Side-chain replacements in a nanobody against an Actinophytocola hemerythrin-like protein

A tyrosine, the lone aromatic in a heavily charged helical patch, is the most distinctive residue of this site. The target is a hemerythrin-like domain-containing protein from Actinophytocola, possibly just one domain of it. Nothing was tested at the bench, so every structure and outcome below is a computed prediction.

Target: MNDRLTAFGNQLIESHIRLRELLARLRDGTYTGVDLATHCLTFCAVLTAHHSAEDDEGFPVLAQHFPELRAVLTELKHDHRQVAEVLDRLKDVPTMDVVTAERELDTLAALLETHLVYEEKKLVAALNQLAPTHEEARALANAVTLSQP

Starting nanobody: EVQLVESGGGVVQPGGSLRLSCAASGFTFSDYNMYWYRQAAGIERELIAAILYDGMTVYVDSVKGRFTISRDNSENTMYLQMNSLRAEDTGLYYCARPGPRRNRRRYPFGRTDSWGQGTLVTVSS

The two are predicted to dock like this:
């Protein structure tokens, strides 16, 4: 028996801790110049993939098992679209001046932190209670673990 | 010198409304994300709403649908319209701007080291 399948909410929390750490490094002066742009684009790809896996794979499983969460999942998808707007602007980070890049990263941080707190509050218990089918477990695993772009 | 001055607090009954203002000076207001925090007795300040430089708005769950944040960049002022007030909304309300990058804490909201006096909201029957 794979304990990872019974603790999807804990896996989501771990992935969100990692996302917070990566974004903090982009904002705290760890990277400058070309290194900032490279790491920023990498983070944007990881975050995009995470939200896509949630929207396309994980959230449908949750909506099926927990009809009472469907309104929450709709709100979370809206958050993902707001985040995606900032990520789209950050595609231009290689040509941004430092002040513009810092502002976009601050904007992303505000959107993301509020979103992550709400998502964790609403979904973690449901994810930990799930007894999914084999196919559902694969979809949930994709949603709660971060890809390597 | 950055200054943030809150106003508009008062005493209201449950279900009532208040509009808070935050007058900003000493920086290019339109370039910054701006935040409202709330502090109830005996707990730490908590973020409740943000308005981002591009106009996007963010709310914590406890105030969604009841509070509306807005800004007027020509007046260097941020607002918080609070409707359907509840007893648990009682507290001191502070506006904030992200702190300097060098002094960033490990938390993502860019806390400022300086806070105004706050404006008191009391919701009581």
């Amino acid at each position: 028996m794979n304990d990872r399948l019974t603790a999807f909410g804990n896996q989501l929390i771990e992935s969100h801790i990692r996302l917070r750490e990566l974004l903090a490094r982009l904002r705290d002066g760890t990277y400058t110049g070309v290194d900032l742009a490279t790491h920023c684009l990498t983070f944007c790809a990881v975050l995009t993939a995470h939200h896509s896996a949630e929207d396309d794979e994980g959230f449908p499983v949750l909506a099926q098992h927990f009809p009472e969460l469907r309104a929450v999942l709709t709100e979370l998808k809206h958050d993902h679209r707001q985040v995606a707007e900032v990520l789209d602007r950050l595609k231009d980070v290689p040509t941004m001046d430092v002040v513009t890049a810092e502002r976009e990263l601050d904007t992303l941080a505000a959107l993301l932190e509020t979103h992550l707190v709400y998502e964790e509050k609403k979904l973690v218990a449901a994810l930990n209670q799930l007894a999914p089918t084999h196919e559902e477990a694969r979809a949930l695993a994709n949603a709660v673990t971060l890809s390597q772009p | 010198e950055v200054q943030l001055v809150e106003s508009g607090g008062g005493v209201v009954q449950p279900g009532g409304s208040l509009r808070l203002s935050c007058a900003a000076s000493g920086f290019t207001f339109s370039d910054y994300n701006m935040y409202w925090y709330r502090q109830a007795a005996g707990i730490e300040r908590e973020l409740i709403a943000a308005i981002l430089y591009d106009g996007m708005t963010v709310y914590v769950d406890s105030v969604k649908g009841r509070f509306t944040i807005s800004r007027d960049n020509s007046e260097n002022t941020m607002y918080l319209q609070m409707n359907s007030l509840r007893a648990e909304d009682t507290g001191l309300y502070y506006c904030a701007r992200p702190g300097p990058r060098r002094n960033r804490r490990r938390y993502p909201f860019g806390r400022t080291d300086s806070w105004g006096q706050g404006t008191l909201v009391t919701v009581s029957s």

Numbering runs sequentially along each chain, with no antibody scheme, and residues belong to the binder unless marked as the target's. In the starting model, framework D61 lay against that tyrosine, target Y118, and paired with target K121 and K122. CDR2 covered the surface around target T107 and L111, while CDR3 reached toward target R27, E102, D106 and E113.

1. Y53W+Y107T. In CDR2, Y53 rested on target R103, E104 and T107 and hydrogen-bonded to the glutamate, while Y107 in CDR3 had no lasting contact. Predicted affinity fell steeply, and the starting sequence remained the working design. The variant could not be placed on the target with confidence. Tryptophan is larger than tyrosine and lacks its hydroxyl, which may have spoiled the fit, although Y107T could also have disturbed CDR3.

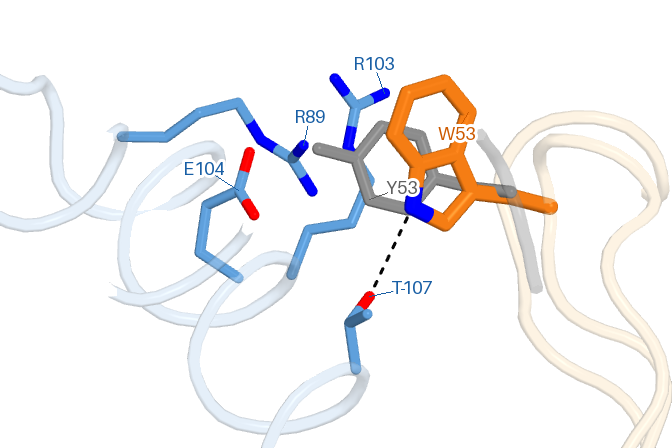
Y53W beside target R89, R103, E104 and T107, with the old side chain gray, the new one orange and target residues blue. Only one of the repeated predictions is pictured each time, with dashes for its possible hydrogen bonds; some don't hold up in repeat predictions, and the text doesn't count them.

2. Y53R+F109H. Y53 had the same contacts, and F109 in CDR3 lay against target A110 and E113. The pair was predicted to leave the nanobody far less able to bind, and it was dropped. No reliable bound structure emerged. Arginine would bring a positive charge near target R103, and histidine offers less nonpolar surface than phenylalanine, so either could have contributed.

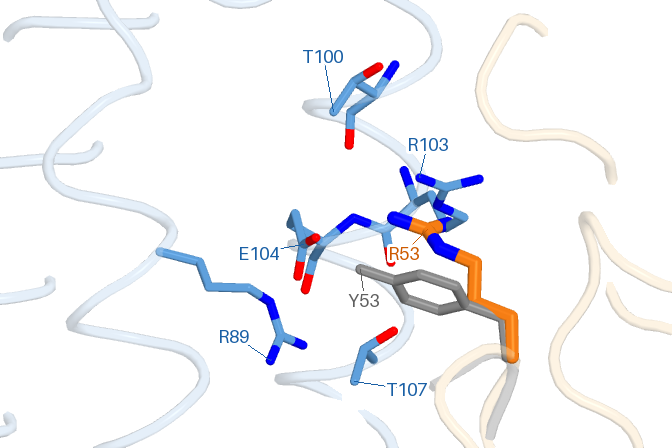
Y53R, overlaid on the earlier pose, near target R89, R103, E104 and T107.

3. P98K+P108G. Of these CDR3 prolines, P98 had no regular partner, while P108 touched target E113 and made a backbone hydrogen bond to target R27. The modelled grip was much tighter than before, and this became the working design. K98 only grazed target D106 and G108 made no lasting contact, but other loop contacts changed. R111 took over from R104 in bridging to target D106, likewise sitting near the positive target R27. R101 reached target G29, and F109 left target A110. Removing the prolines may have let CDR3 settle differently, and lysine may suit the nearby acidic surface, but the two replacements were not separated.

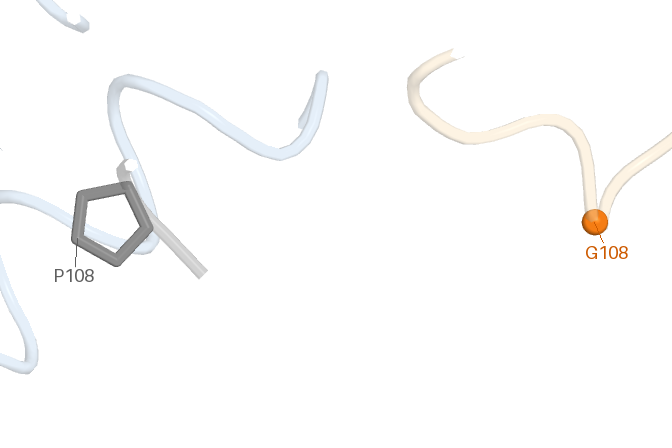
P108G, with the earlier binder overlaid on the variant's pose and no target residue near enough to draw.

4. M56H+R111G. M56 in CDR2 lay across target Q82, E85 and L111, and R111 held its salt bridge to target D106 near target R27. Computed affinity dropped far below that of the working design, so neither replacement was kept. The variant had no dependable pose. A rigid, polar histidine may fit poorly where flexible methionine lay, while glycine would remove the bridge and loosen CDR3.

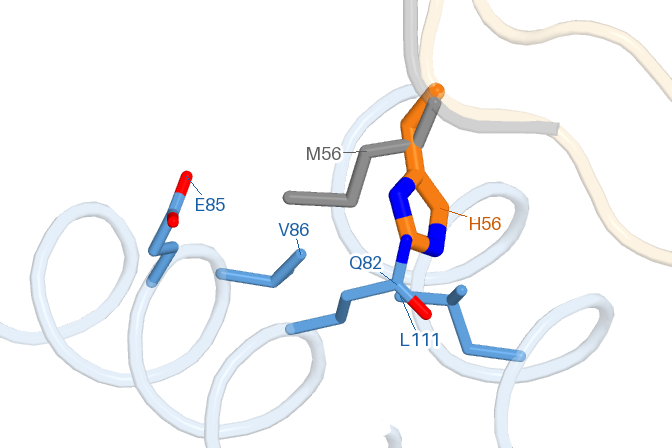
M56H, overlaid on the earlier pose, among target Q82, E85, V86 and L111.

5. Y53H+K98E. Y53 leaned on target R103 and E104, still hydrogen-bonded to the latter, and K98 brushed target D106. This variant was expected to be much less able to bind and was set aside. Its position on the target was uncertain. Histidine may be too short to reproduce the tyrosine's hydrogen bond, and glutamate at 98 could be repelled by target D106.

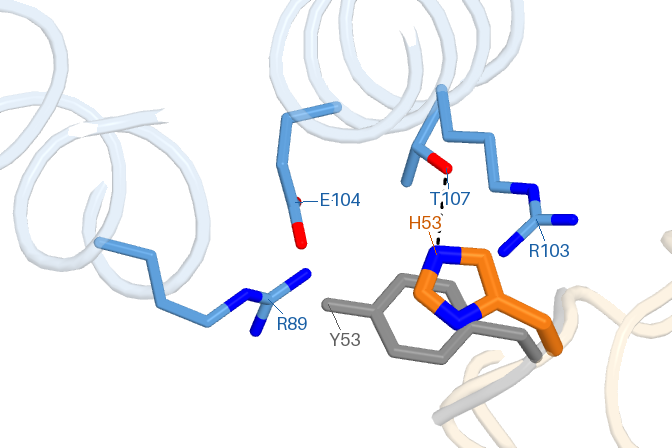
Y53H with target R89, R103, E104 and T107.

6. Y53F+D54E. These CDR2 neighbours supplied the hydrogen bond to target E104 and a salt bridge to target R89, respectively. The predicted grip was far looser, and the working design stood. No trustworthy complex was obtained, although both replacements were conservative. Phenylalanine lacks only the hydroxyl and glutamate adds only a methylene, which suggests that this turn depends on precise polar geometry at one or both positions.

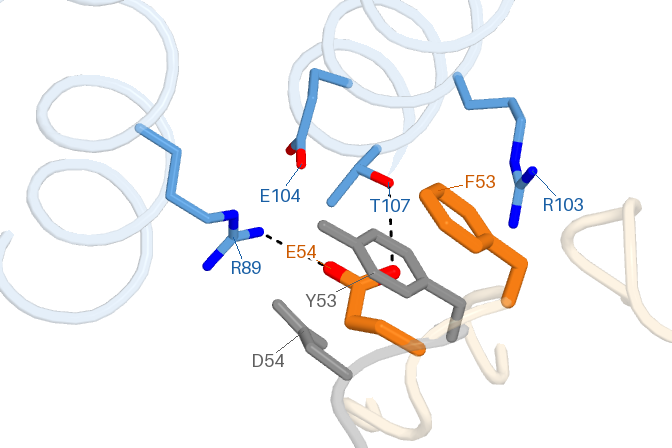
Y53F+D54E facing target R89, R103, E104 and T107.

7. D31Y+D54E+T57Q. D31 in CDR1 lightly touched target R103, D54 paired with target R89, and T57 just reached target Q82. Modelled affinity fell sharply, and the variant was discarded. Y31 settled on target V99 and R103, E54 kept the salt bridge, and Q57 had no stable partner. The nanobody shifted, however, with M56 losing target E85 and R101 losing target G29. The larger side chains may have pushed it out of register. D54E had now appeared in two poor variants, though never alone.

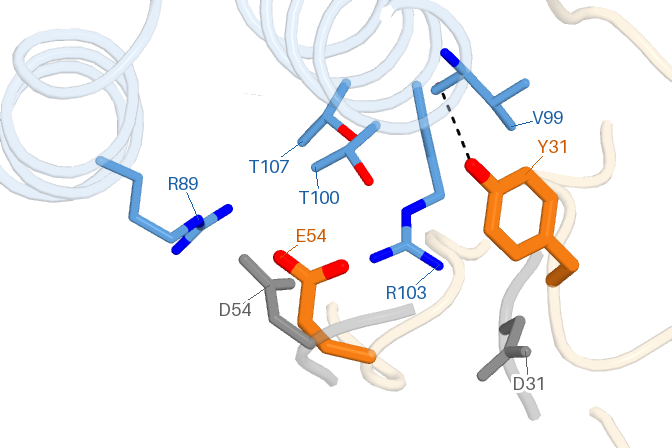
D31Y+D54E with target R89, V99, T100, R103 and T107.

8. M56R+V58A. M56 covered target Q82, E85 and L111, and nearby V58 sat on target L111 and T114. In the prediction, the pair left the binder far less able to bind, so it was not carried forward. No bound arrangement could be assigned with confidence. Adding a charge and trimming a branched side chain together may have stripped too much nonpolar cover from target L111.

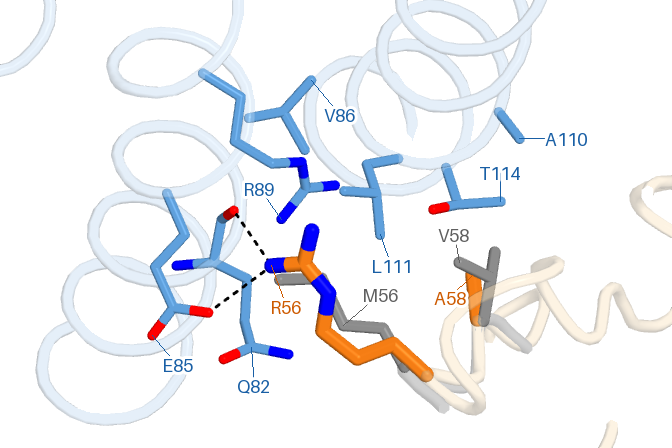
M56R+V58A near target Q82, E85, R89, L111 and T114.

9. D31S+M56G. D31 made only glancing contact with target R103, whereas M56 rested along target Q82, E85 and L111. The computed grip was much looser, and the working design was unchanged. S31 still skimmed target R103, but G56 kept only a faint touch on target Q82, and R101 lost target G29. Lost methionine packing was the likelier cause, though removing a negative charge near target R103 may have added to it.

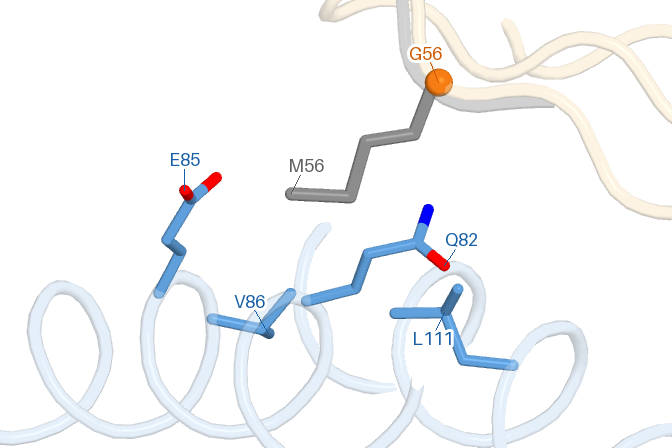
M56G beside target Q82, E85, V86 and L111.

10. P100L+G108P. In CDR3, P100 grazed target E102, and G108, returned here to the starting proline, had no persistent contact. Predicted affinity rose, and the variant became the working design. L100 lightly touched target E102 and D106, and P108 had no regular partner. Elsewhere, Y35 in CDR1 gained target A110 while R101 lost target G29. These contacts explain little, so loop shape may have been responsible. The result also suggested that glycine at 108 had not been essential to the gain in variant 3.

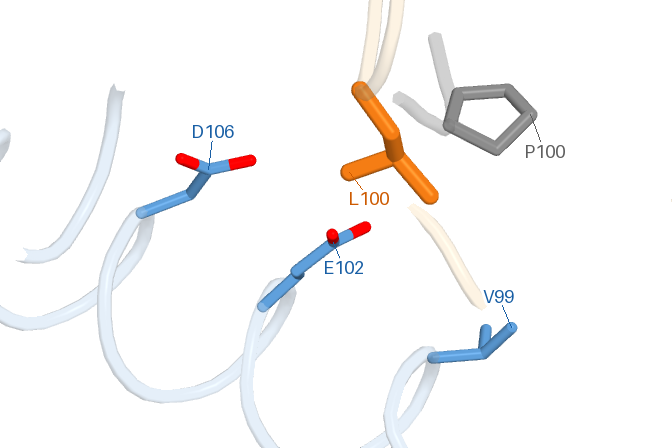
P100L near target V99, E102 and D106.

11. V58A+K98P+R105G. V58 lay on target L111 and T114, while neither K98 nor R105 in CDR3 consistently touched the target. The variant was modelled as far less able to bind and was dropped. A58 kept only target T114, P98 had no steady partner, and G105 brushed target A24 and D28. Y35 lost target A110, although D61 gained packing against target K121, P108 reached target E113, and Y107 made a backbone hydrogen bond to target R27. The contacts do not readily account for so large a loss. Proline at 98 may have constrained CDR3 unfavorably, which would agree with variant 3.

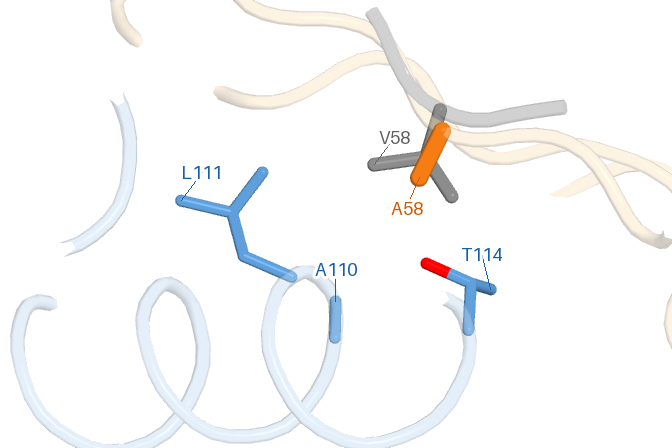
V58A with target A110, L111 and T114.

12. M56R+V58A+L100P. M56 now spanned target Q82, E85, V86 and L111, V58 touched target L111 and T114, and L100 skirted target E102 and D106. The expected grip was far looser than before, and the working design stayed. As in variant 8, which shared the CDR2 pair, there was no reliable pose. Uncovering target L111 was again a plausible cause, and L100P may also have undone the gain of variant 10.

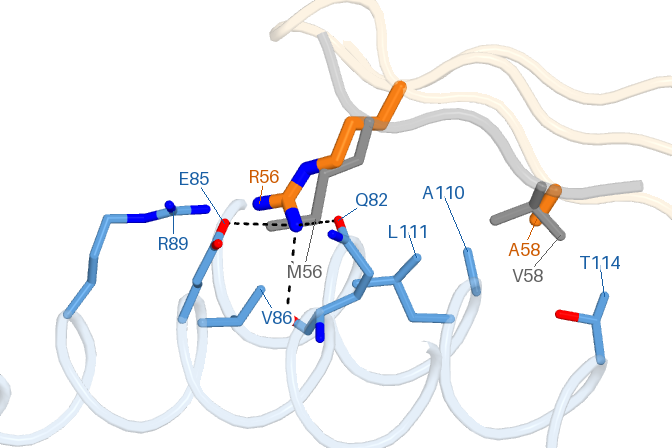
M56R+V58A among target Q82, E85, V86, L111 and T114.

13. M56R+R101P. M56 occupied the same patch, and R101 in CDR3 lay against target E102 and formed a salt bridge with it. Computed affinity fell plainly, though less than in the other M56R variants, and the pair was not kept. R56 hydrogen-bonded to the side chain and backbone of target Q82 and paired with target E85. It also sat near the like charge of target R89 and no longer covered target V86 or L111. P101 touched target D28 in place of target E102. The new polar bonds apparently did not repay some combination of lost packing, repulsion and the missing CDR3 bridge.

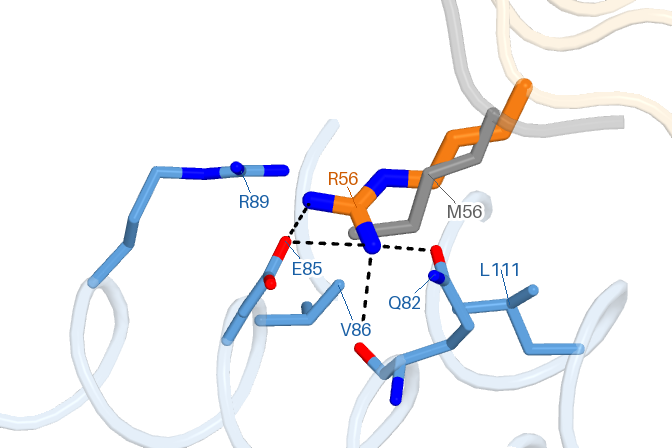
M56R with target Q82, E85, V86, R89 and L111.

14. V58A+R105G+T112V. V58 rested on target L111 and T114, while R105 and T112 in CDR3 had no lasting contacts. These replacements were predicted to leave the nanobody better able to bind, and all entered the working design. A58 held only target T114, G105 grazed target A24 and D28, and V112 had no regular partner. Framework L47 and K64 gained packing on target E113 and Y118, respectively, and T57 made a backbone hydrogen bond to target Q82. A smaller residue at 58 may have allowed closer seating, given methionine at 56 and lysine at 98. Variant 11 also carried V58A+R105G, so the gap between the two lay with K98P, T112V or both.

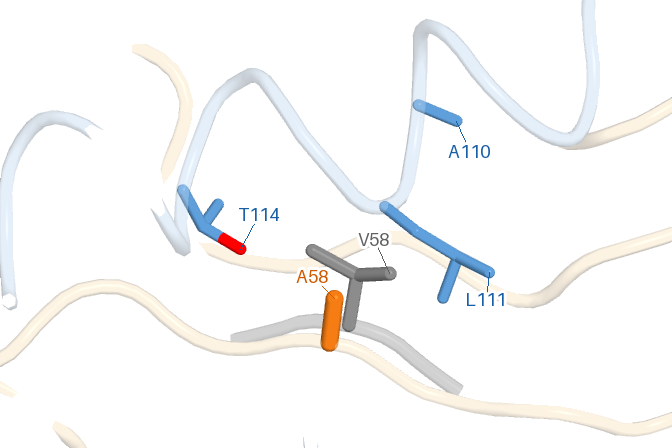
V58A beside target A110, L111 and T114.

15. T57H+A58E+L100Y. T57 made its backbone hydrogen bond to target Q82, A58 sat on target T114, and L100 now lay against target R103. The modelled grip was much looser, and the variant was rejected. It could not be positioned with confidence. Glutamate at 58 would put a longer, charged group where small nonpolar ones had fitted, though either new ring could also have crowded the interface.

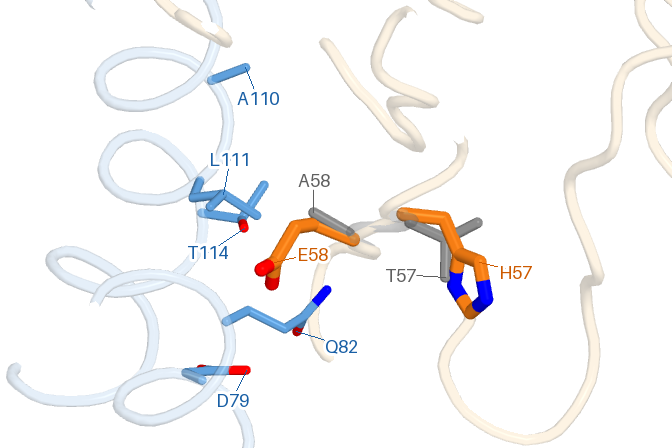
T57H+A58E, overlaid on the earlier pose, near target D79, Q82, A110, L111 and T114.

The best design overall was variant 14, which differed from the start by V58A+P98K+P100L+R105G+T112V. It was predicted to bind far better than the start, and its interface was modelled with confidence.

Final nanobody: EVQLVESGGGVVQPGGSLRLSCAASGFTFSDYNMYWYRQAAGIERELIAAILYDGMTAYVDSVKGRFTISRDNSENTMYLQMNSLRAEDTGLYYCARKGLRRNRGRYPFGRVDSWGQGTLVTVSS

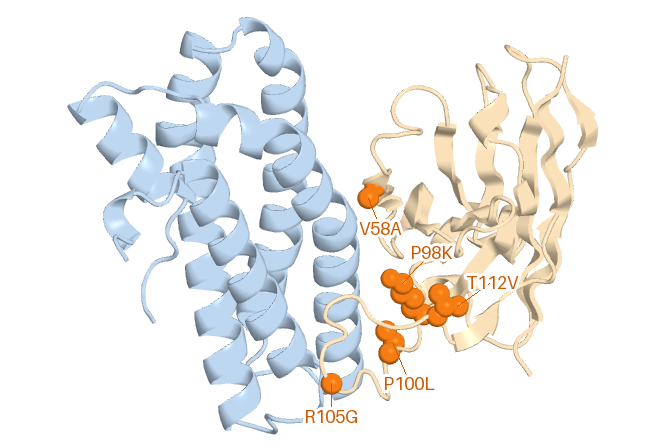
The whole final complex, with the target pale blue, the binder pale orange and side chains that differ from the start as orange spheres.

Against this target, the predictions favor a CDR2 with tyrosine at 53 to pack and hydrogen-bond at target E104, aspartate at 54 for target R89, and flexible, nonpolar methionine at 56 over target V86 and L111. Position 58 appears to suit a small nonpolar residue against target T114. The final model also held D31 against target R103, N33 against target D106 and T107, L52 against target T107 and L111, and framework D61 and K64 around target Y118 and nearby charges. Of these, only D31 was ever varied.

In CDR3, the predictions favor lysine at 98, which ended up paired with target E113, and leucine at 100 against target R103, with P108 and F109 lying over target R20 and L23. They argue against proline or an acid at 98, bulkier residues at 57 and 58, and giving up the arginines at 101 and 111. These preferences are inferred from combined replacements, and the most consistent is that every variant replacing Y53 or M56 was predicted to bind less well.